A tryptophan on a target helix, with an arginine next to it in sequence, marks one end of this site on bacterial methylated-DNA--protein-cysteine methyltransferase. From there the surface runs across a short proline-bearing turn to a long loop, and a 72-residue minibinder lays its second and third helices along it. All structures and binding outcomes described here are computed predictions, not measurements.

Target sequence: MSKLSVLNYVSPIGEIEIQGTKEAVYSIMFSNRNEPLTRLTEEAPVQVLEECASQLDEYFKGERFKFSFPYAFEGTDFQQKVWNALVTVGYGRTTAYKDIALAIGNEKAIRAVGSANGKNKLSIVIPCHRIIGSNQKLTGYAGGLWRKEWLLQHEKRCLGSKGGLMDERDIFERV

Starting binder: MTKEEIDALPYDESWKVLQDYAAALRRLKRRAAREGDKEAFLAVRKELFDLAKSMEKRGKAFLKEMKRLQAQ

Predicted complex (target, then binder):
């Protein structure tokens, strides 16, 4: 069993605590600390965590639309189905809880989909901020609703930017 | 780049500069840890924490202002 490592990443919307092993990232969560950690040492972050931070840099700069570092989530079979379905919701798009329930073959499980979405520990990479459909009154976002809104606005602005950023279609068409 | 130059930038540009600064601070923290320099490590860690709090406040303020202007 590999040892857990931690990297504290500074984002435009606050501190993110990244946790994982040499094999995968297990957690990307906004921090609510009011003071710096007092422990003298953070172990040198393993390469997987540094790669995650590098890709988050690219995401916040509007240069990355999909993530490729190894990550893993732990949860019930139902939760994992929800999170896998969420990963397919593309950059700058949104979906409703109902659509995710349909995608996993259990259209009556809308409330349970909301609960699974709220238990996501891999912020941004599993895009729980992109599920906002018709019920705008959300069950919560681990980093707070303002961060959810900020992330949605960020993706919209980066797709629509004329200031040197290309939208996702332009990128695919020019490859 | 100085603080005054950063504050004069449009918000979209200023936070990108601050992100690059944060990445540089993370590298300095790693170097201090590798070299056993406890004072430098703690100082850089505190600066990263303070920077994260500052960027959180700036990001929240920007969202509120953008929403206010869009409502006009």
């Amino acid at each position: 069993m590999s040892k857990l490592s931690v990297l504290n990443y500074v984002s435009p919307i606050g501190e993110i605590e990244i946790q994982g092993t040499k094999e995968a990232v297990y957690s990307i969560m906004f921090s609510n600390r009011n003071e710096p950690l007092t422990r003298l040492t953070e172990e040198a972050p393993v390469q997987v965590l540094e790669e995650c931070a590098s890709q988050l840099d690219e995401y916040f700069k509007g240069e990355r639309f999909k993530f490729s570092f190894p990550y893993a989530f732990e949860g019930t079979d139902f939760q994992q189905k929800v999170w896998n379905a969420l990963v397919t919701v593309g950059y700058g798009r949104t979906t409703a809880y109902k659509d995710i329930a349909l995608a996993i073959g259990n259209e009556k499980a809308i409330r349970a989909v909301g609960s699974a979405n709220g238990k996501n520990k891999l912020s941004i990479v599993i895009p729980c901020h992109r599920i906002i459909g018709s019920n705008q009154k959300l069950t919560g976002y681990a980093g707070g609703l303002w961060r959810k809104e900020w992330l949605l606005q960020h993706e919209k602005r980066c797709l629509g930017s004329k200031g040197g950023l290309m939208d996702e279609r332009d990128i695919f068409e020019r490859v | 780049m100085t603080k005054e130059e950063i504050d004069a930038l449009p918000y979209d540009e200023s936070w990108k500069v601050l992100q690059d600064y944060a990445a540089a601070l993370r590298r300095l923290k790693r170097r201090a840890a590798r070299e056993g320099d406890k004072e430098a490590f703690l100082a850089v860690r505190k600066e990263l924490f303070d920077l994260a709090k500052s960027m959180e406040k700036r990001g929240k303020a920007f969202l509120k202002e953008m929403k206010r202007l869009q409502a006009q």

Every swap is in the binder, and each variant is compared with the working design, the best one up to that point.

Here's what p.Phe62Val does to the starting binder: it leaves predicted affinity about unchanged. Phe62, on helix 3, rests against target Arg157, whereas valine finds no lasting partner. The ring's contact appears dispensable, and the start remains the working design.

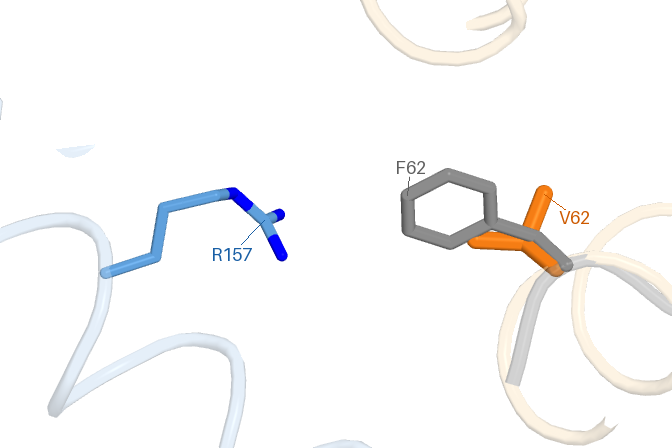
The p.Phe62Val swap beside target Arg157, with the old side chain gray, the new one orange and the target blue. In every panel, a dashed line is a polar contact in that particular model; some don't hold up in repeat predictions, and the text doesn't count them.

The swap p.Gln19Leu is likely an improvement in modelled binding. On helix 2, Gln19 only grazes target Tyr9, Asp57 and Lys61, while leucine settles against Pro12, Phe60 and Lys61. Those rings and the lysine's hydrocarbon stem probably suit an aliphatic side chain better than an amide. Nearby, binder Trp15 shifts its packing from target Phe60 to Trp150 and hydrogen-bonds to the Phe60 backbone. Leu19 is carried forward.

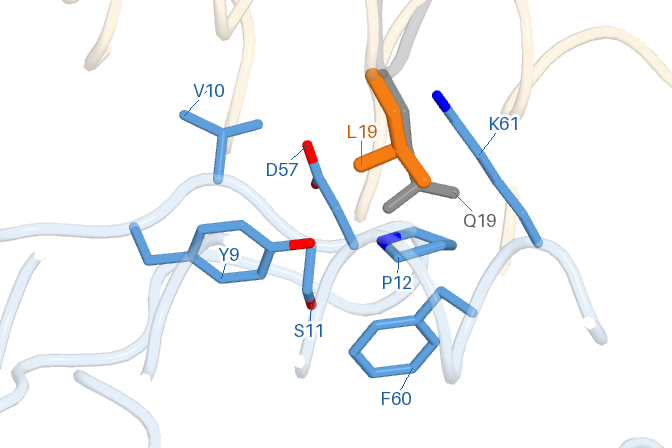
The p.Gln19Leu swap among target residues including Tyr9, Pro12, Asp57, Phe60 and Lys61.

On p.Phe41Tyr, the verdict is that it seems not to matter for predicted binding. Either ring at this helix 3 position leans on Leu40 in the target's long loop, and the added hydroxyl makes no hydrogen bond to the target. Phe41 stays.

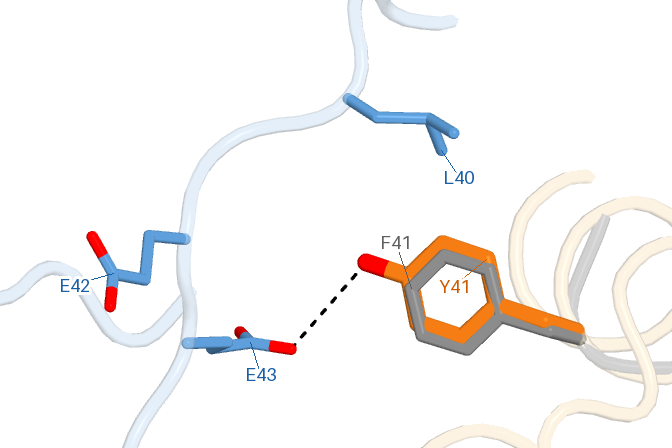
The p.Phe41Tyr swap with target Leu40, Glu42 and Glu43.

Here's what p.Lys16Gly and p.Leu42Val do together: they keep computed affinity about level. Lys16 on helix 2 lies against target Lys61, and Leu42 on helix 3 against target Leu40; their smaller replacements hardly reach those partners. New contacts elsewhere, including a hydrogen bond from the binder's Gly59 backbone to target Trp150, may compensate. Neither swap is kept.

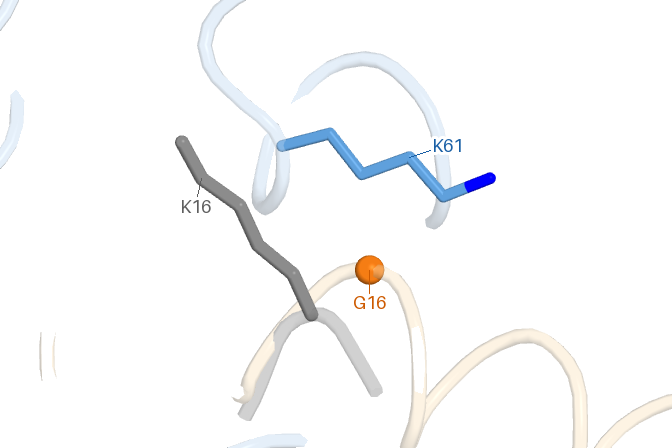
The p.Lys16Gly swap opposite target Lys61.

The pair p.Arg30Asn and p.Arg45Glu is likely a gain for predicted affinity. On helix 2, Asn30 replaces a salt bridge to target Glu50 with a hydrogen bond and touches target Ala44. On helix 3, Arg45 hydrogen-bonds to the target backbone at Leu37 and Arg39; glutamate keeps the Leu37 bond, meets Pro36 and forms a salt bridge with Arg33. Binder Arg26, meanwhile, takes over the salt bridge to target Glu50. An acid plausibly suits this arginine-bearing loop, though this variant alone cannot divide the credit. Both swaps enter the working design.

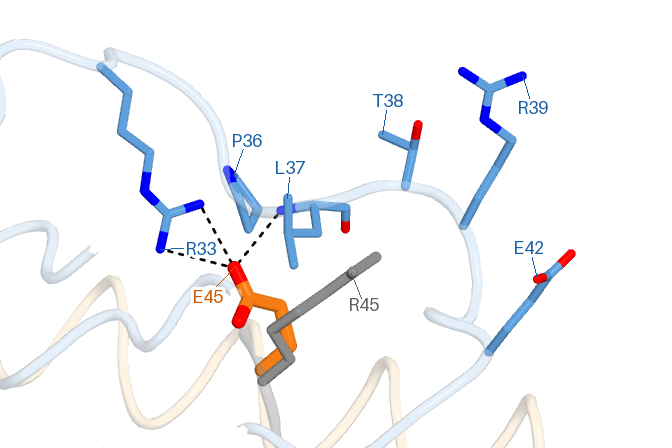
The p.Arg45Glu swap along the target loop, including Arg33, Pro36, Leu37 and Arg39.

Combining p.Asn30Arg with p.Phe49Tyr seems to make little difference to modelled binding. Arg30 regains its salt bridge to target Glu50. On helix 3, Tyr49 covers the same target stretch as phenylalanine, Arg33 through Pro36, and adds hydrogen bonds to the Asn34 and Glu35 backbone. Such bonds may do little more than replace those the loop makes with water. The working design is unchanged.

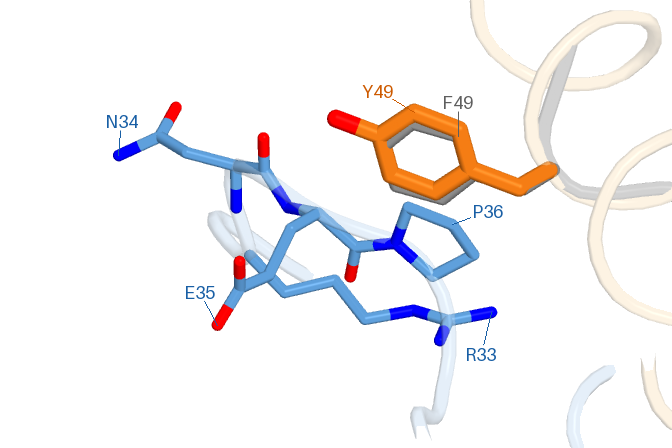
The p.Phe49Tyr swap with target Arg33, Asn34, Glu35 and Pro36.

Here's the effect of p.Leu19Lys with p.Leu42Tyr: expected affinity stays much the same. Lys19 gives up leucine's contacts with target Pro12 and Phe60 and lies along Asp57 and Lys61, close to the latter's like charge. Tyr42 retains leucine's packing against target Thr38 and Arg39 and adds hydrogen bonds to the Thr38 and Leu40 backbone. Lysine's aliphatic stem may partly stand in for leucine, or the swaps may offset each other. Neither is adopted.

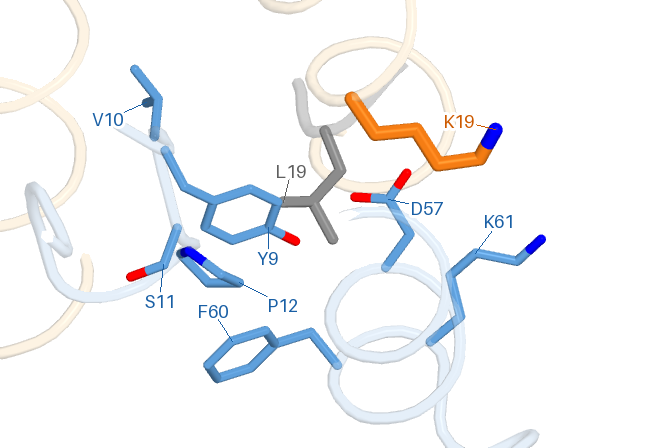
The p.Leu19Lys swap near target Pro12, Asp57, Phe60 and Lys61.

The swap p.Lys60Met is predicted to be a wash. Both side chains reach from helix 3 to lie on target Trp146, which suggests that the ring needs a flexible chain to cover it and is indifferent to the charge. Lys60 remains.

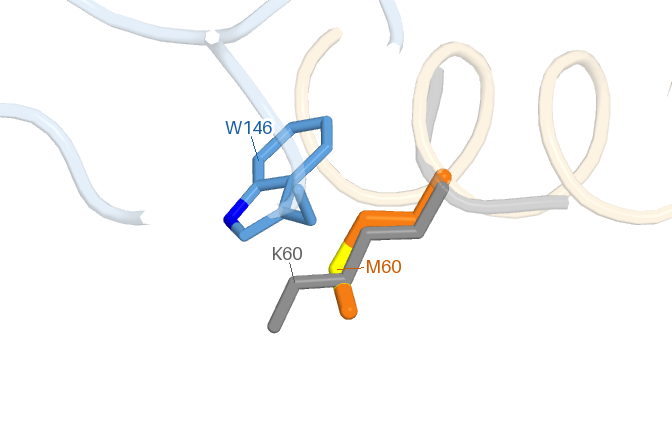
The p.Lys60Met swap beside target Trp146.

As for p.Gln70Glu, it seems not to affect computed binding. Near the end of helix 3, amide and acid alike hydrogen-bond to target Gln153, and the new charge forms no salt bridge. The working design keeps Gln70.

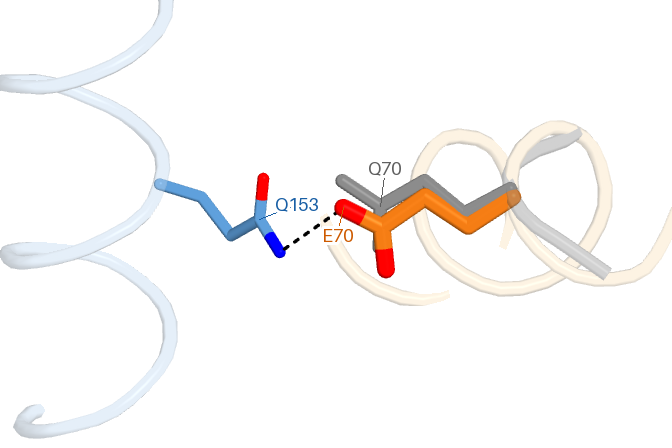
The p.Gln70Glu swap with target Gln153.

Here's what comes of p.Asn30Arg plus p.Leu63Tyr: predicted affinity holds roughly steady. Arg30 again pairs with target Glu50. Leu63 on helix 3 nestles against target Trp146, Glu149 and Trp150, while tyrosine loses Trp150 and hydrogen-bonds to Glu149. Some neighboring packing also lapses, so this may be an even trade of nonpolar for polar contact. Both swaps are set aside.

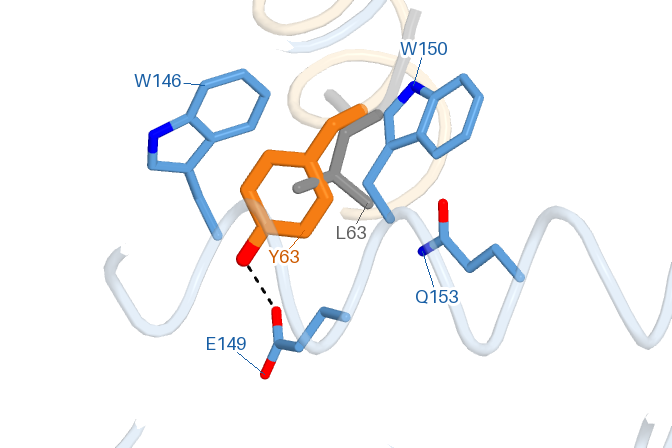
The p.Leu63Tyr swap facing target Trp146, Glu149, Trp150 and Gln153.

Together, p.Trp15Val and p.Ala23Leu, both on helix 2, are likely an improvement in computed affinity. Valine preserves tryptophan's contact with target Pro12. Ala23 just brushes target Asp57, and leucine there has no consistent partner on the target. Elsewhere, binder Tyr11 gains packing against target Trp150, and binder Met66 against target Arg157, while binder Leu19 loses target Phe60.

The swapped residues' own contacts do not explain the gain. A smaller residue at 15 might let its neighbors settle, or Leu23 might support the binder's fold, but neither swap is tested alone. Both are carried forward.

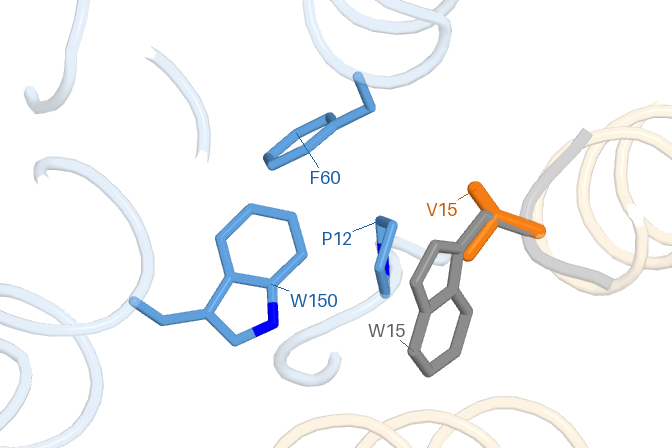
The p.Trp15Val swap with target Pro12, Phe60 and Trp150.

The verdict on p.Phe41Trp with p.Leu63His is that they seem neutral for predicted binding. Trp41 adds target Arg39 to the Leu37 and Leu40 contacts that phenylalanine makes. His63, like tyrosine before it, exchanges target Trp150 for a hydrogen bond to Glu149. Small gains and losses may cancel, and the working design stands.

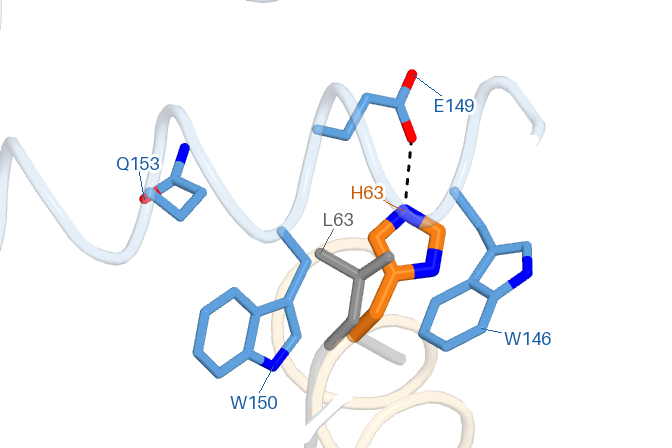
The p.Leu63His swap beside target Trp146, Glu149, Trp150 and Gln153.

Here's what p.Asn30Arg does by itself: it leaves modelled affinity about where it is. Asparagine's contact with target Ala44 and hydrogen bond to Glu50 give way to a Glu50 salt bridge. Since the two residues look interchangeable, the earlier gain from p.Arg30Asn with p.Arg45Glu probably belongs to Glu45, although the surrounding design now differs. Asn30 stays.

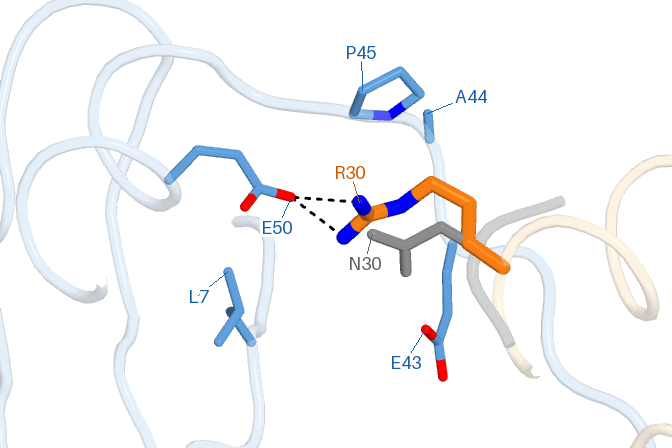
The p.Asn30Arg swap with target Leu7, Glu43, Ala44, Pro45 and Glu50.

The pair p.Leu19Ile and p.Asp20Trp is likely a wash for predicted affinity. Ile19 stays on target Lys61 and trades Pro12 for Asp57 and Phe60, consistent with a patch that accepts several aliphatic shapes. Next along helix 2, Trp20 forfeits aspartate's salt bridge to target Lys61 and finds no stable contact in return. Either that bridge matters little or isoleucine makes up for it. Neither swap is retained.

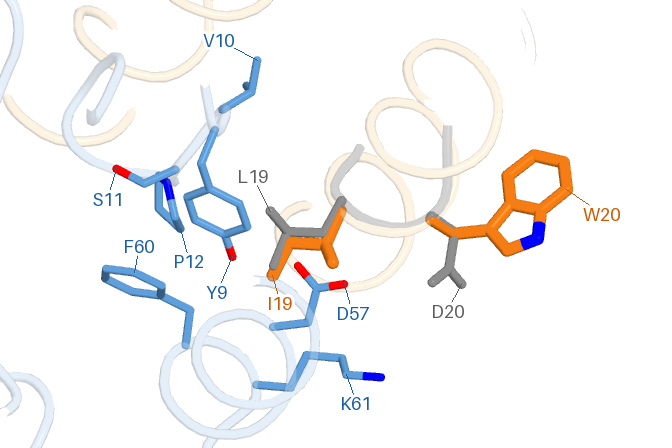
The p.Leu19Ile and p.Asp20Trp swaps near target Pro12, Asp57, Phe60 and Lys61.

Pairing p.Met55Ile with p.Leu63Asp seems not to matter for computed binding. Met55 on helix 3 spans target Val10, Ser11 and Pro12, while isoleucine reaches only Pro12. Asp63 keeps target Trp146, loses leucine's other packing and brings a negative charge close to target Glu149. Binder Leu48 does pick up target Val10, but the contacts do not really explain why so much is tolerated. The working design keeps Met55 and Leu63.

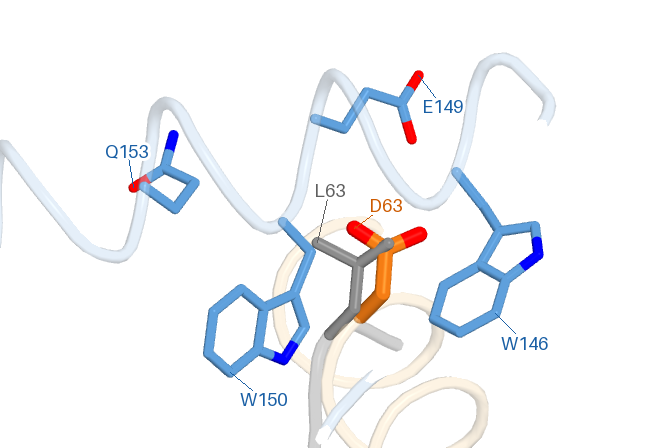
The p.Leu63Asp swap opposite target Trp146, Glu149, Trp150 and Gln153.

The best design overall carries p.Trp15Val, p.Gln19Leu, p.Ala23Leu, p.Arg30Asn and p.Arg45Glu. It is predicted to bind far better than the start, and its interface is modelled with confidence.

Final binder: MTKEEIDALPYDESVKVLLDYALALRRLKNRAAREGDKEAFLAVEKELFDLAKSMEKRGKAFLKEMKRLQAQ

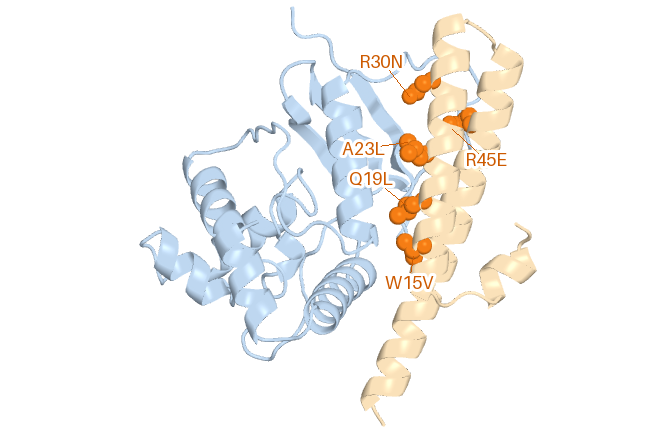
The whole final complex, with the target pale blue, the binder pale orange and the side chains that differ from the start as orange spheres.

Against this target, the predictions favor a side chain with aliphatic surface at binder position 19, lying against target Lys61 and its neighbors; leucine has the clearest support. They favor glutamate at binder position 45, where it can pair with target Arg33 and hold the Leu37 backbone. They also favor binder Val15 and Leu23, taken as a pair.

Helix 3 carries much of the remaining modelled interface. Aromatic rings at binder positions 41 and 49 cover the long loop, binder Ala52 and Met55 sit over target Val10, and binder positions 60 and 63 rest on target Trp146. Salt bridges join binder Glu56 to target Arg147 and binder Asp12 to target Arg157, though no variant tests their worth. Binder positions 30, 41, 60, 62 and 70 each accept an alternative on its own, and position 63 takes varied chemistry alongside other swaps.

The predictions argue against glutamine at binder position 19, against keeping Trp15 together with Ala23, and probably against arginine at 45. They give little reason to enlarge rings or add hydroxyls along the target's long loop, since the variants that do so show no clear gain in expected affinity.